# Substitutions in a minibinder against a Microbacterium DUF1579 protein

The starting design was a minibinder of 63 residues that laid a sheet of four strands against its target, a DUF1579 domain-containing protein from Microbacterium. Every structure and binding outcome described here was predicted by computer, and none was measured.

Target sequence: MHRSLLADGPALEIASELAGFGRFVGEWTVRNALYSEDAGAWSESDLVWTFDWILGGSGVQDVLVDATGSAVGTTVRTWDSRVGWRVVWFCPRAAEHVVLTAEEVEDRVELMGVQADGRRVRWVFSGIAPDTFAWDGWCSNDDGGTWWHEQHMDAQRTTG

Starting design: MKRDVEVESSEVVNKGDDTKVIRLKIRLRDDDGTIVYFYVYIWETDNGLRIIGAEATEEREEE

Folding the sequences together gives this model.
Amino acid sequence: MHRSLLADGPALEIASELAGFGRFVGEWTVRNALYSEDAGAWSESDLVWTFDWILGGSGVQDVLVDATGSAVGTTVRTWDSRVGWRVVWFCPRAAEHVVLTAEEVEDRVELMGVQADGRRVRWVFSGIAPDTFAWDGWCSNDDGGTWWHEQHMDAQRTTG
Amino acid sequence: MKRDVEVESSEVVNKGDDTKVIRLKIRLRDDDGTIVYFYVYIWETDNGLRIIGAEATEEREEE
């Protein structure tokens, strides 16, 4: 028997700490731009990005879905006051995952991690407002010496 | 039919003395029926939840 683990809101004891990613809970339409090394060009697409509370409100999970309804990936985010946020992104097509840490830096949320192929990634939420945000992905082939921009997303909240 | 991600289950697994670790099982399905299971290992601490590991495996839906 399977049970849903979705929750209606943050765990009350740590609700203010959970607002770091909890503020994104909801559904967003996304204009996505991704750089393709094979094509040597940027390509654009439309995605839907949905964030929800999980684990009794002690975590946040999101799902990114493309125009065909297929999952592009999912991210699980948990917070512990000793270490801050821990984040894992899963990509179903490649059967891969990326473990990241996240920090709030001024008005941004910056995530750092290492891909399965050893490249460093830096993922940034910026321009964060109640109904819009931007997201950018950078990677480094030289352990953080130089970075190149591989993805940009503009998100707009959908509300009913 | 759901064609996206679902948390299918969770169970307590122990990884030491009084350590409580939750294994979160996440199912992802695409349009061609391929299902991938992702597992997240979460340490339940006095200060919150901490991801301590992850893994993935591929399985087909239905036998």

The binder's third strand set Phe38 and Val40 against a hydrophobic patch around target Phe90. Its fourth strand placed Leu49 and Ile51 beside target Thr78, and the loop between these strands reached target Ser81 and Arg82. In what follows, substituted residues belong to the binder and their contact partners to the target.

Trial 1. Val40 to Leu lengthened a third-strand side chain that rested on target Val76 and Phe90. The variant ranked far lower than the starting design, which remained the current lead. It could not be placed reliably on the target, so its contacts were unknown. Possibly the space that held a compact valine could not take an extra carbon.

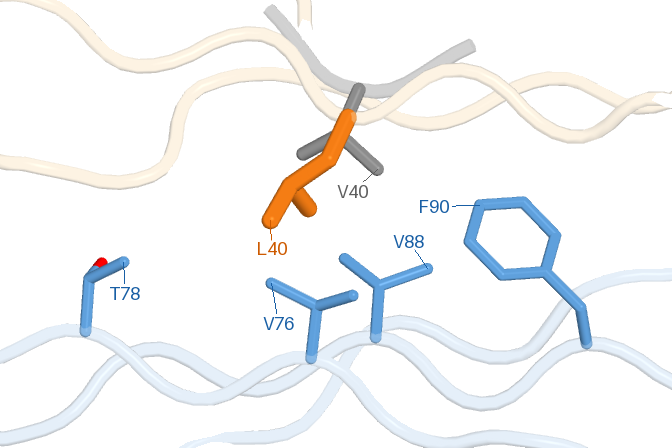
Val40 to Leu overlaid on the earlier pose, with the old side chain gray, the new one orange, and target Val76, Thr78, Val88 and Phe90 blue. Only one of the repeated predictions is pictured each time, with dashes for its possible hydrogen bonds; a bond that most other predictions lack is treated as absent in the text.

Trial 2. Asn47 to Asp put a negative charge on a loop residue that hydrogen-bonded to target Ser81 and touched Arg82. Predicted affinity was higher, and this became the current lead. The aspartate still hydrogen-bonded to Ser81, though it lay near the like charge of Asp80. Attraction to Arg82 may have outweighed that repulsion, but no salt bridge appeared at this stage.

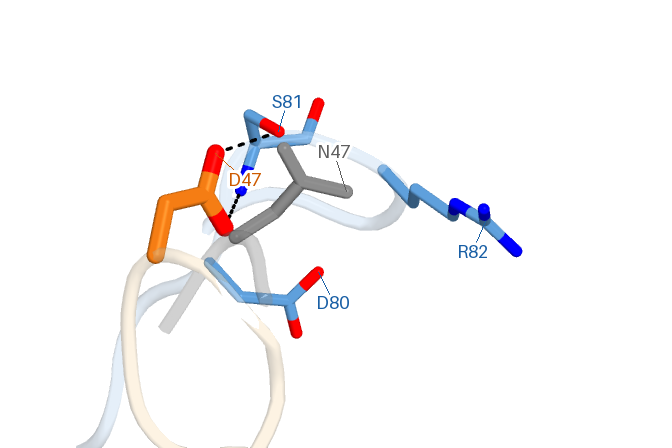
Asn47 to Asp beside target Asp80, Ser81 and Arg82.

Trial 3. Glu6 to His came together with Ile51 to Trp. Glu6, on the first strand, had no consistent partner, while Ile51 nestled among target Val76, Thr78, Arg86, Val87 and Val88. The modelled interface deteriorated sharply, and both substitutions were dropped. No dependable pose emerged. A bulky indole in that closely surrounded site seemed the likelier cause, although the histidine was not tested separately.

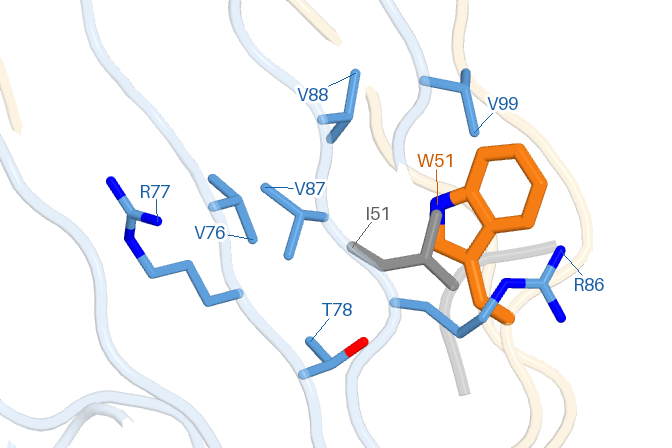
Ile51 to Trp among target Val76, Thr78, Arg86 and Val88.

Trial 4. Arg3 to Ala shortened a loop residue with no regular target contact, and Ile26 to Leu reshaped a second-strand residue that, in the current lead, only grazed target Gln61 and Val76. The pair ranked higher and was carried forward. Ala3 still had no steady partner, but Leu26 lay against target Phe90, and binder Phe38 gained a contact with Ala95. Leucine's more distant branch point may have suited the reach to the aromatic ring, though removing the arginine could also have mattered.

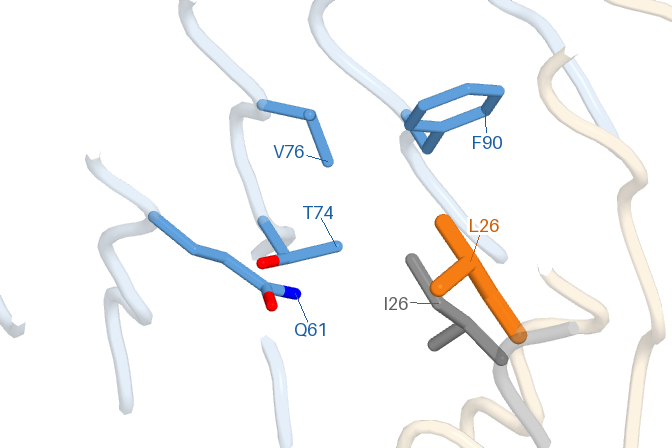
Ile26 to Leu with target Gln61, Thr74, Val76 and Phe90.

Trial 5. Asp31 to Ile was combined with Phe38 to Met. The loop aspartate just brushed target Ser70, whereas the phenylalanine lay against Phe90, Cys91, Pro92, Ala95 and Glu96. Predicted affinity was much lower, so the current lead stood. With the variant's placement uncertain, one could only infer that a flexible methionine might replace a broad, rigid ring poorly.

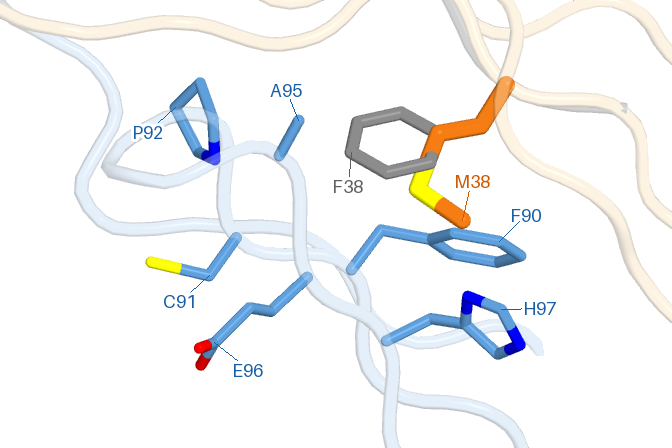
Phe38 to Met overlaid on the earlier pose, near target Phe90, Pro92 and Ala95.

Trial 6. Phe38 to Tyr added a hydroxyl to the ring beside target Phe90 and Pro92. With it, Arg50 to Ala trimmed a fourth-strand residue that touched Val83 and formed a salt bridge with Asp80. This design ranked far lower and was set aside. It had no convincing bound arrangement. Burying a polar hydroxyl, losing the salt bridge, or both could have been responsible.

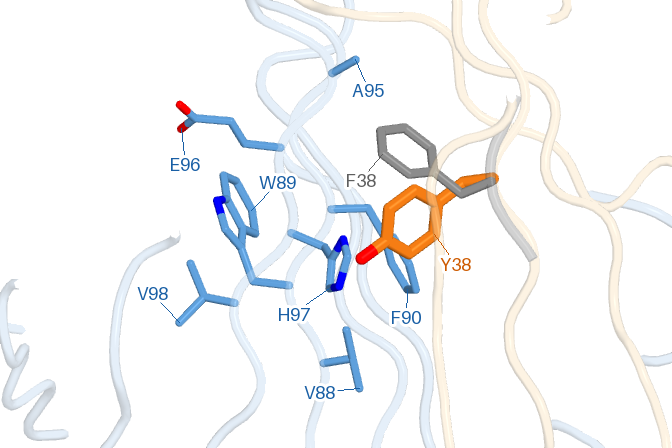
Phe38 to Tyr overlaid on the earlier pose, near target Phe90, Ala95 and His97.

Trial 7. Leu24 to Ile altered a second-strand contact with target Leu55, and Phe38 to Leu put an aliphatic group on the patch around Phe90 and Pro92. The modelled interface deteriorated greatly, and neither substitution was kept. Again the binder found no reliable position. Losing the phenylalanine was the common thread with the previous two trials, which suggested that its shape mattered, although a second substitution had always accompanied it.

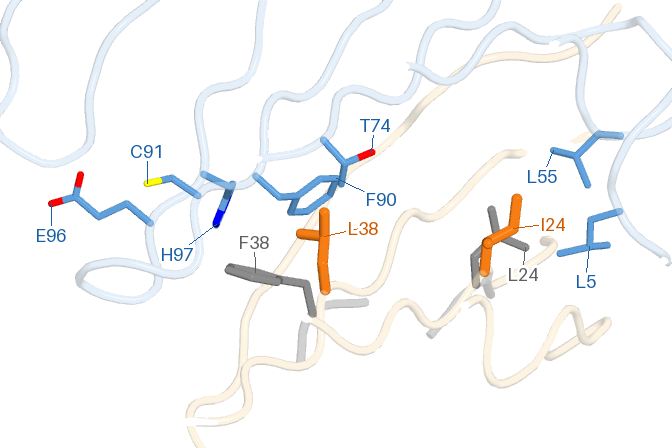
Phe38 to Leu and Leu24 to Ile overlaid on the earlier pose, with target Leu55, Thr74 and Phe90.

Trial 8. Asp31 to Val changed the loop residue that skimmed target Ser70, while Val36 to Tyr enlarged a third-strand residue touching Pro92 and Ala95. The modelled interface improved, and both joined the current lead. Val31 rested on target Gly69 and Ser70, and Tyr36 on Pro92. The whole binder shifted: its Lys2 formed a salt bridge with target Glu27, and its Ala3 made a backbone hydrogen bond with Gly69. Some packing was lost, including that of binder Leu28 on target Pro92. The new anchoring near Gly69 probably outweighed the losses, but neither substitution could be credited alone.

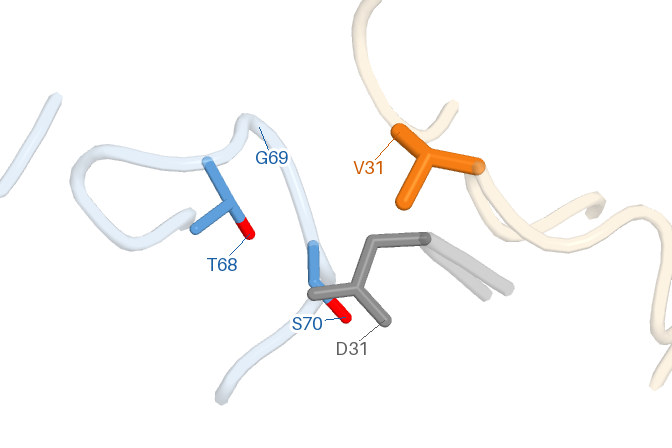
Asp31 to Val near target Thr68, Gly69 and Ser70, with the old binder overlaid on the new pose.

Trial 9. Glu6 to Leu was paired with Ala56 to Pro. Glu6 by now touched target His2, and Ala56, on the fourth strand, sat against Phe90, Ala95 and Glu96. Predicted affinity was lower, and the pair was discarded. Leu6 still met His2, but Pro56 exchanged Phe90 for His97, and binder Arg60 lost its hydrogen bond to the backbone of target Pro92. Proline, with its constrained backbone and missing amide hydrogen, may have distorted the strand.

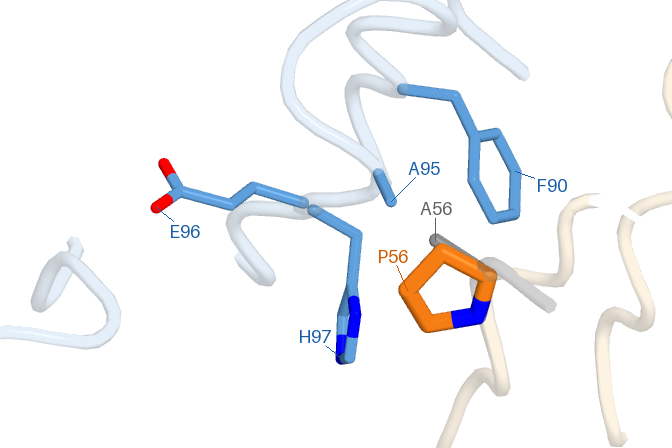
Ala56 to Pro beside target Phe90, Ala95, Glu96 and His97.

Trial 10. Val7 to Ile added a carbon to a first-strand residue that touched target Leu5 and Ile54 and made a backbone hydrogen bond to Ser4. The ranking was essentially unchanged, and the current lead kept its valine. Ile7 contacted Leu5 and Leu55 without that hydrogen bond, apparently trading one set of contacts for another of similar worth.

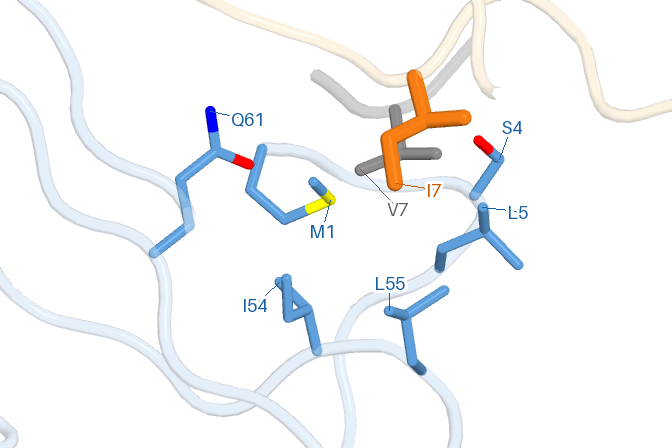
Val7 to Ile with target Ser4, Leu5, Ile54 and Leu55.

Trial 11. Leu28 to Ile moved the branch point of a second-strand side chain lying on target Ala71 and Thr74. The variant ranked lower, so leucine stayed. Ile28 touched Pro92 instead, while binder Lys2 lost its hold on target Glu27 and Gly69, and binder Arg60 lost its bond to Pro92. Branching next to the backbone may have nudged the sheet enough to loosen these outlying contacts.

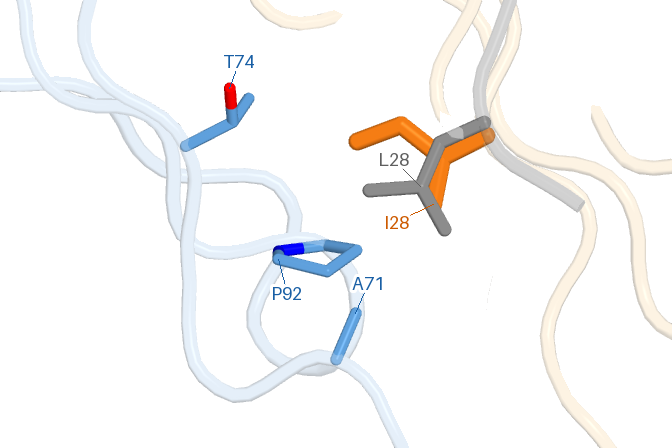
Leu28 to Ile with target Ala71, Thr74 and Pro92.

Trial 12. Phe38 to Thr shrank a residue that now touched target Thr74, Phe90 and Pro92, and Ala56 to Ile enlarged one facing Phe90, Ala95 and Glu96. The modelled interface deteriorated, leaving the current lead in place. Thr38 retained only Phe90, while Ile56 added His97. Binder Asp47 also lost a salt bridge it had by then formed with target Arg82. Extra bulk at position 56 seemingly did not make up for the missing ring.

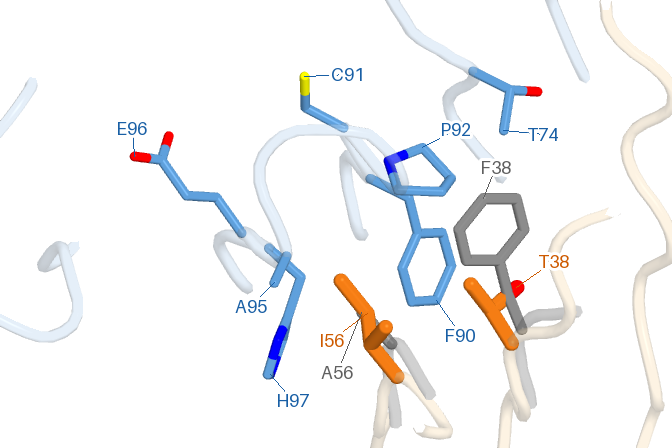
Ala56 to Ile and Phe38 to Thr near target Thr74, Phe90, Pro92 and His97.

Trial 13. Arg50 to Leu replaced the residue that paired with target Asp80 and touched Val83, close to the like charge of Arg82. Predicted affinity was lower, and arginine was retained. Leu50 lay against Val83 and Arg86 but offered Asp80 no partner, and binder Asp47 now sat near that same negative charge. The salt bridge was probably worth more than any relief of repulsion from Arg82.

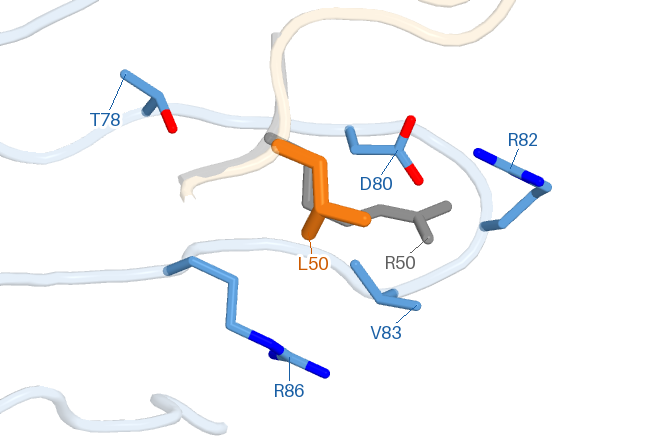
Arg50 to Leu among target Asp80, Arg82, Val83 and Arg86.

Trial 14. Ala3 to Ile and Asp30 to Phe both added hydrophobic bulk beside one target loop. Ala3 made a backbone hydrogen bond to Gly69 and touched Ala71, while Asp30, on the second strand, hydrogen-bonded to Ser70 and the backbone of Ala71. The design ranked far lower and went no further. Its position on the target was unresolved. Phenylalanine could not supply side-chain hydrogen bonds like aspartate's, and either larger residue might have crowded the loop.

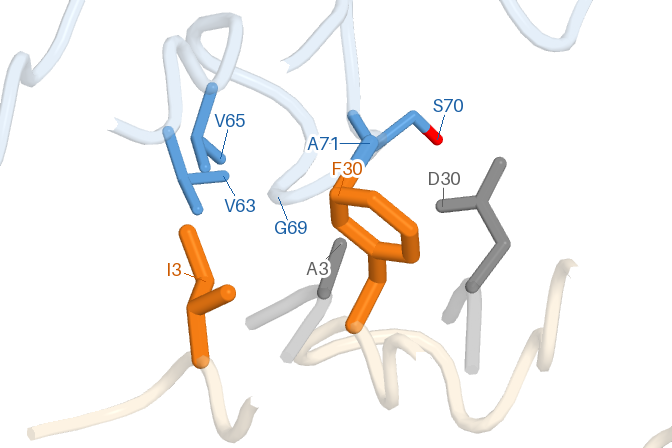
Asp30 to Phe and Ala3 to Ile beside target Gly69, Ser70 and Ala71.

Trial 15. Ile42 to Glu charged a third-strand position in faint contact with target Leu55 and Thr78, and Ile51 to Met changed the residue seated among Val76, Thr78 and Val88. Predicted affinity was far lower, and the current lead held. No trustworthy contacts could be read. A carboxylate near a hydrophobic surface may have been costly, as may the loss of isoleucine's compact, strand-favoring shape.

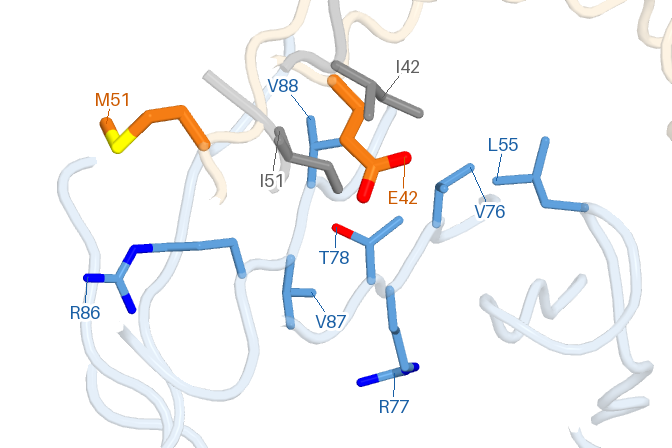
Ile51 to Met and Ile42 to Glu overlaid on the earlier pose, with target Leu55, Val76, Thr78 and Val88.

Trial 16. Leu49 to Ile and Arg50 to Met changed neighbors on the fourth strand. Leu49 touched target Leu55, Ser58 and Thr78, with backbone hydrogen bonds to Thr78 and Trp79, and Arg50 paired with Asp80. The modelled interface deteriorated, and neither was adopted. Ile49 kept the packing but lost those hydrogen bonds, while Met50 touched Asp80, Val83 and Arg86 without a salt bridge. Binder Asp47 also lost its backbone bond to target Ser81. These polar losses probably outweighed gains elsewhere, such as binder Trp43 meeting target Arg82.

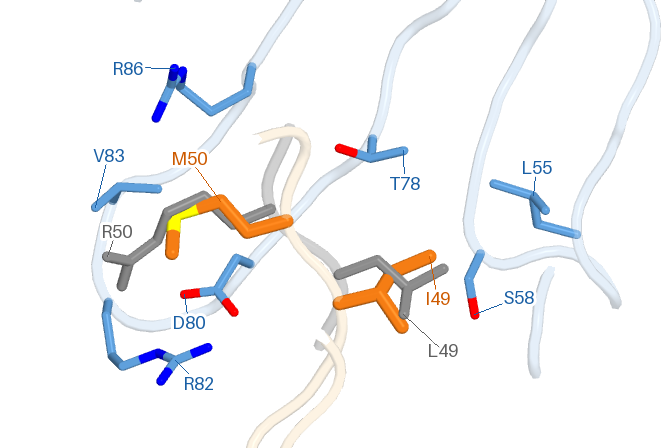
Leu49 to Ile and Arg50 to Met with target Leu55, Thr78, Asp80 and Val83.

The best design overall came from trial 8 and ranked far higher than the start, with a confidently predicted interface. It carried Arg3 to Ala, Ile26 to Leu, Asp31 to Val, Val36 to Tyr and Asn47 to Asp.

Final design: MKADVEVESSEVVNKGDDTKVIRLKLRLRDVDGTIYYFYVYIWETDDGLRIIGAEATEEREEE

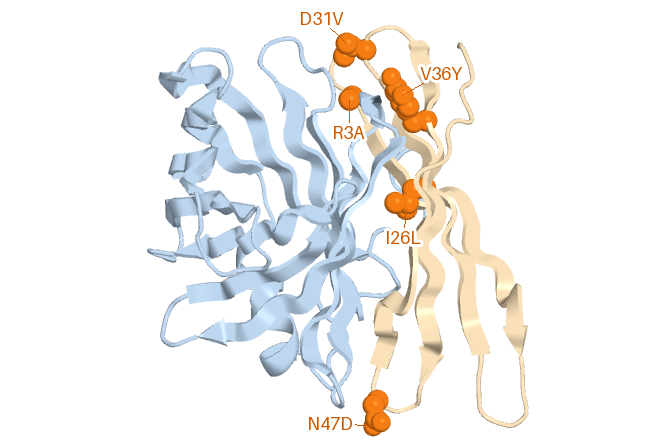
The final complex, with the target pale blue, the binder pale orange, and side chains that differ from the start as orange spheres.

So what did this target want from a binder? The predictions favored a closely fitted hydrophobic center: Phe38 against target Phe90 and Pro92, a compact Val40 beside it, and Ile51 among target Val76, Thr78 and Val88. Around these they favored leucine at binder positions 26, 28 and 49 and alanine at 56, while position 7 accepted valine or isoleucine. Of these positions, only 7, 28 and 40 were tested alone.

At the edges, the predictions favored polar partners: Asp47 by target Ser81 and Arg82, Arg50 paired with Asp80, Asp30 bonded to Ser70, and Lys2 reaching Glu27. A small Ala3 and a nonpolar Val31 lay by target Gly69, and Tyr36 covered Pro92. Designs ranked lower when they enlarged position 40, moved the branch at 28 or removed the charge at 50. So did paired substitutions that replaced Phe38 or Ile51, put proline at 56 or an acid at 42, or added bulk at 3 and 30.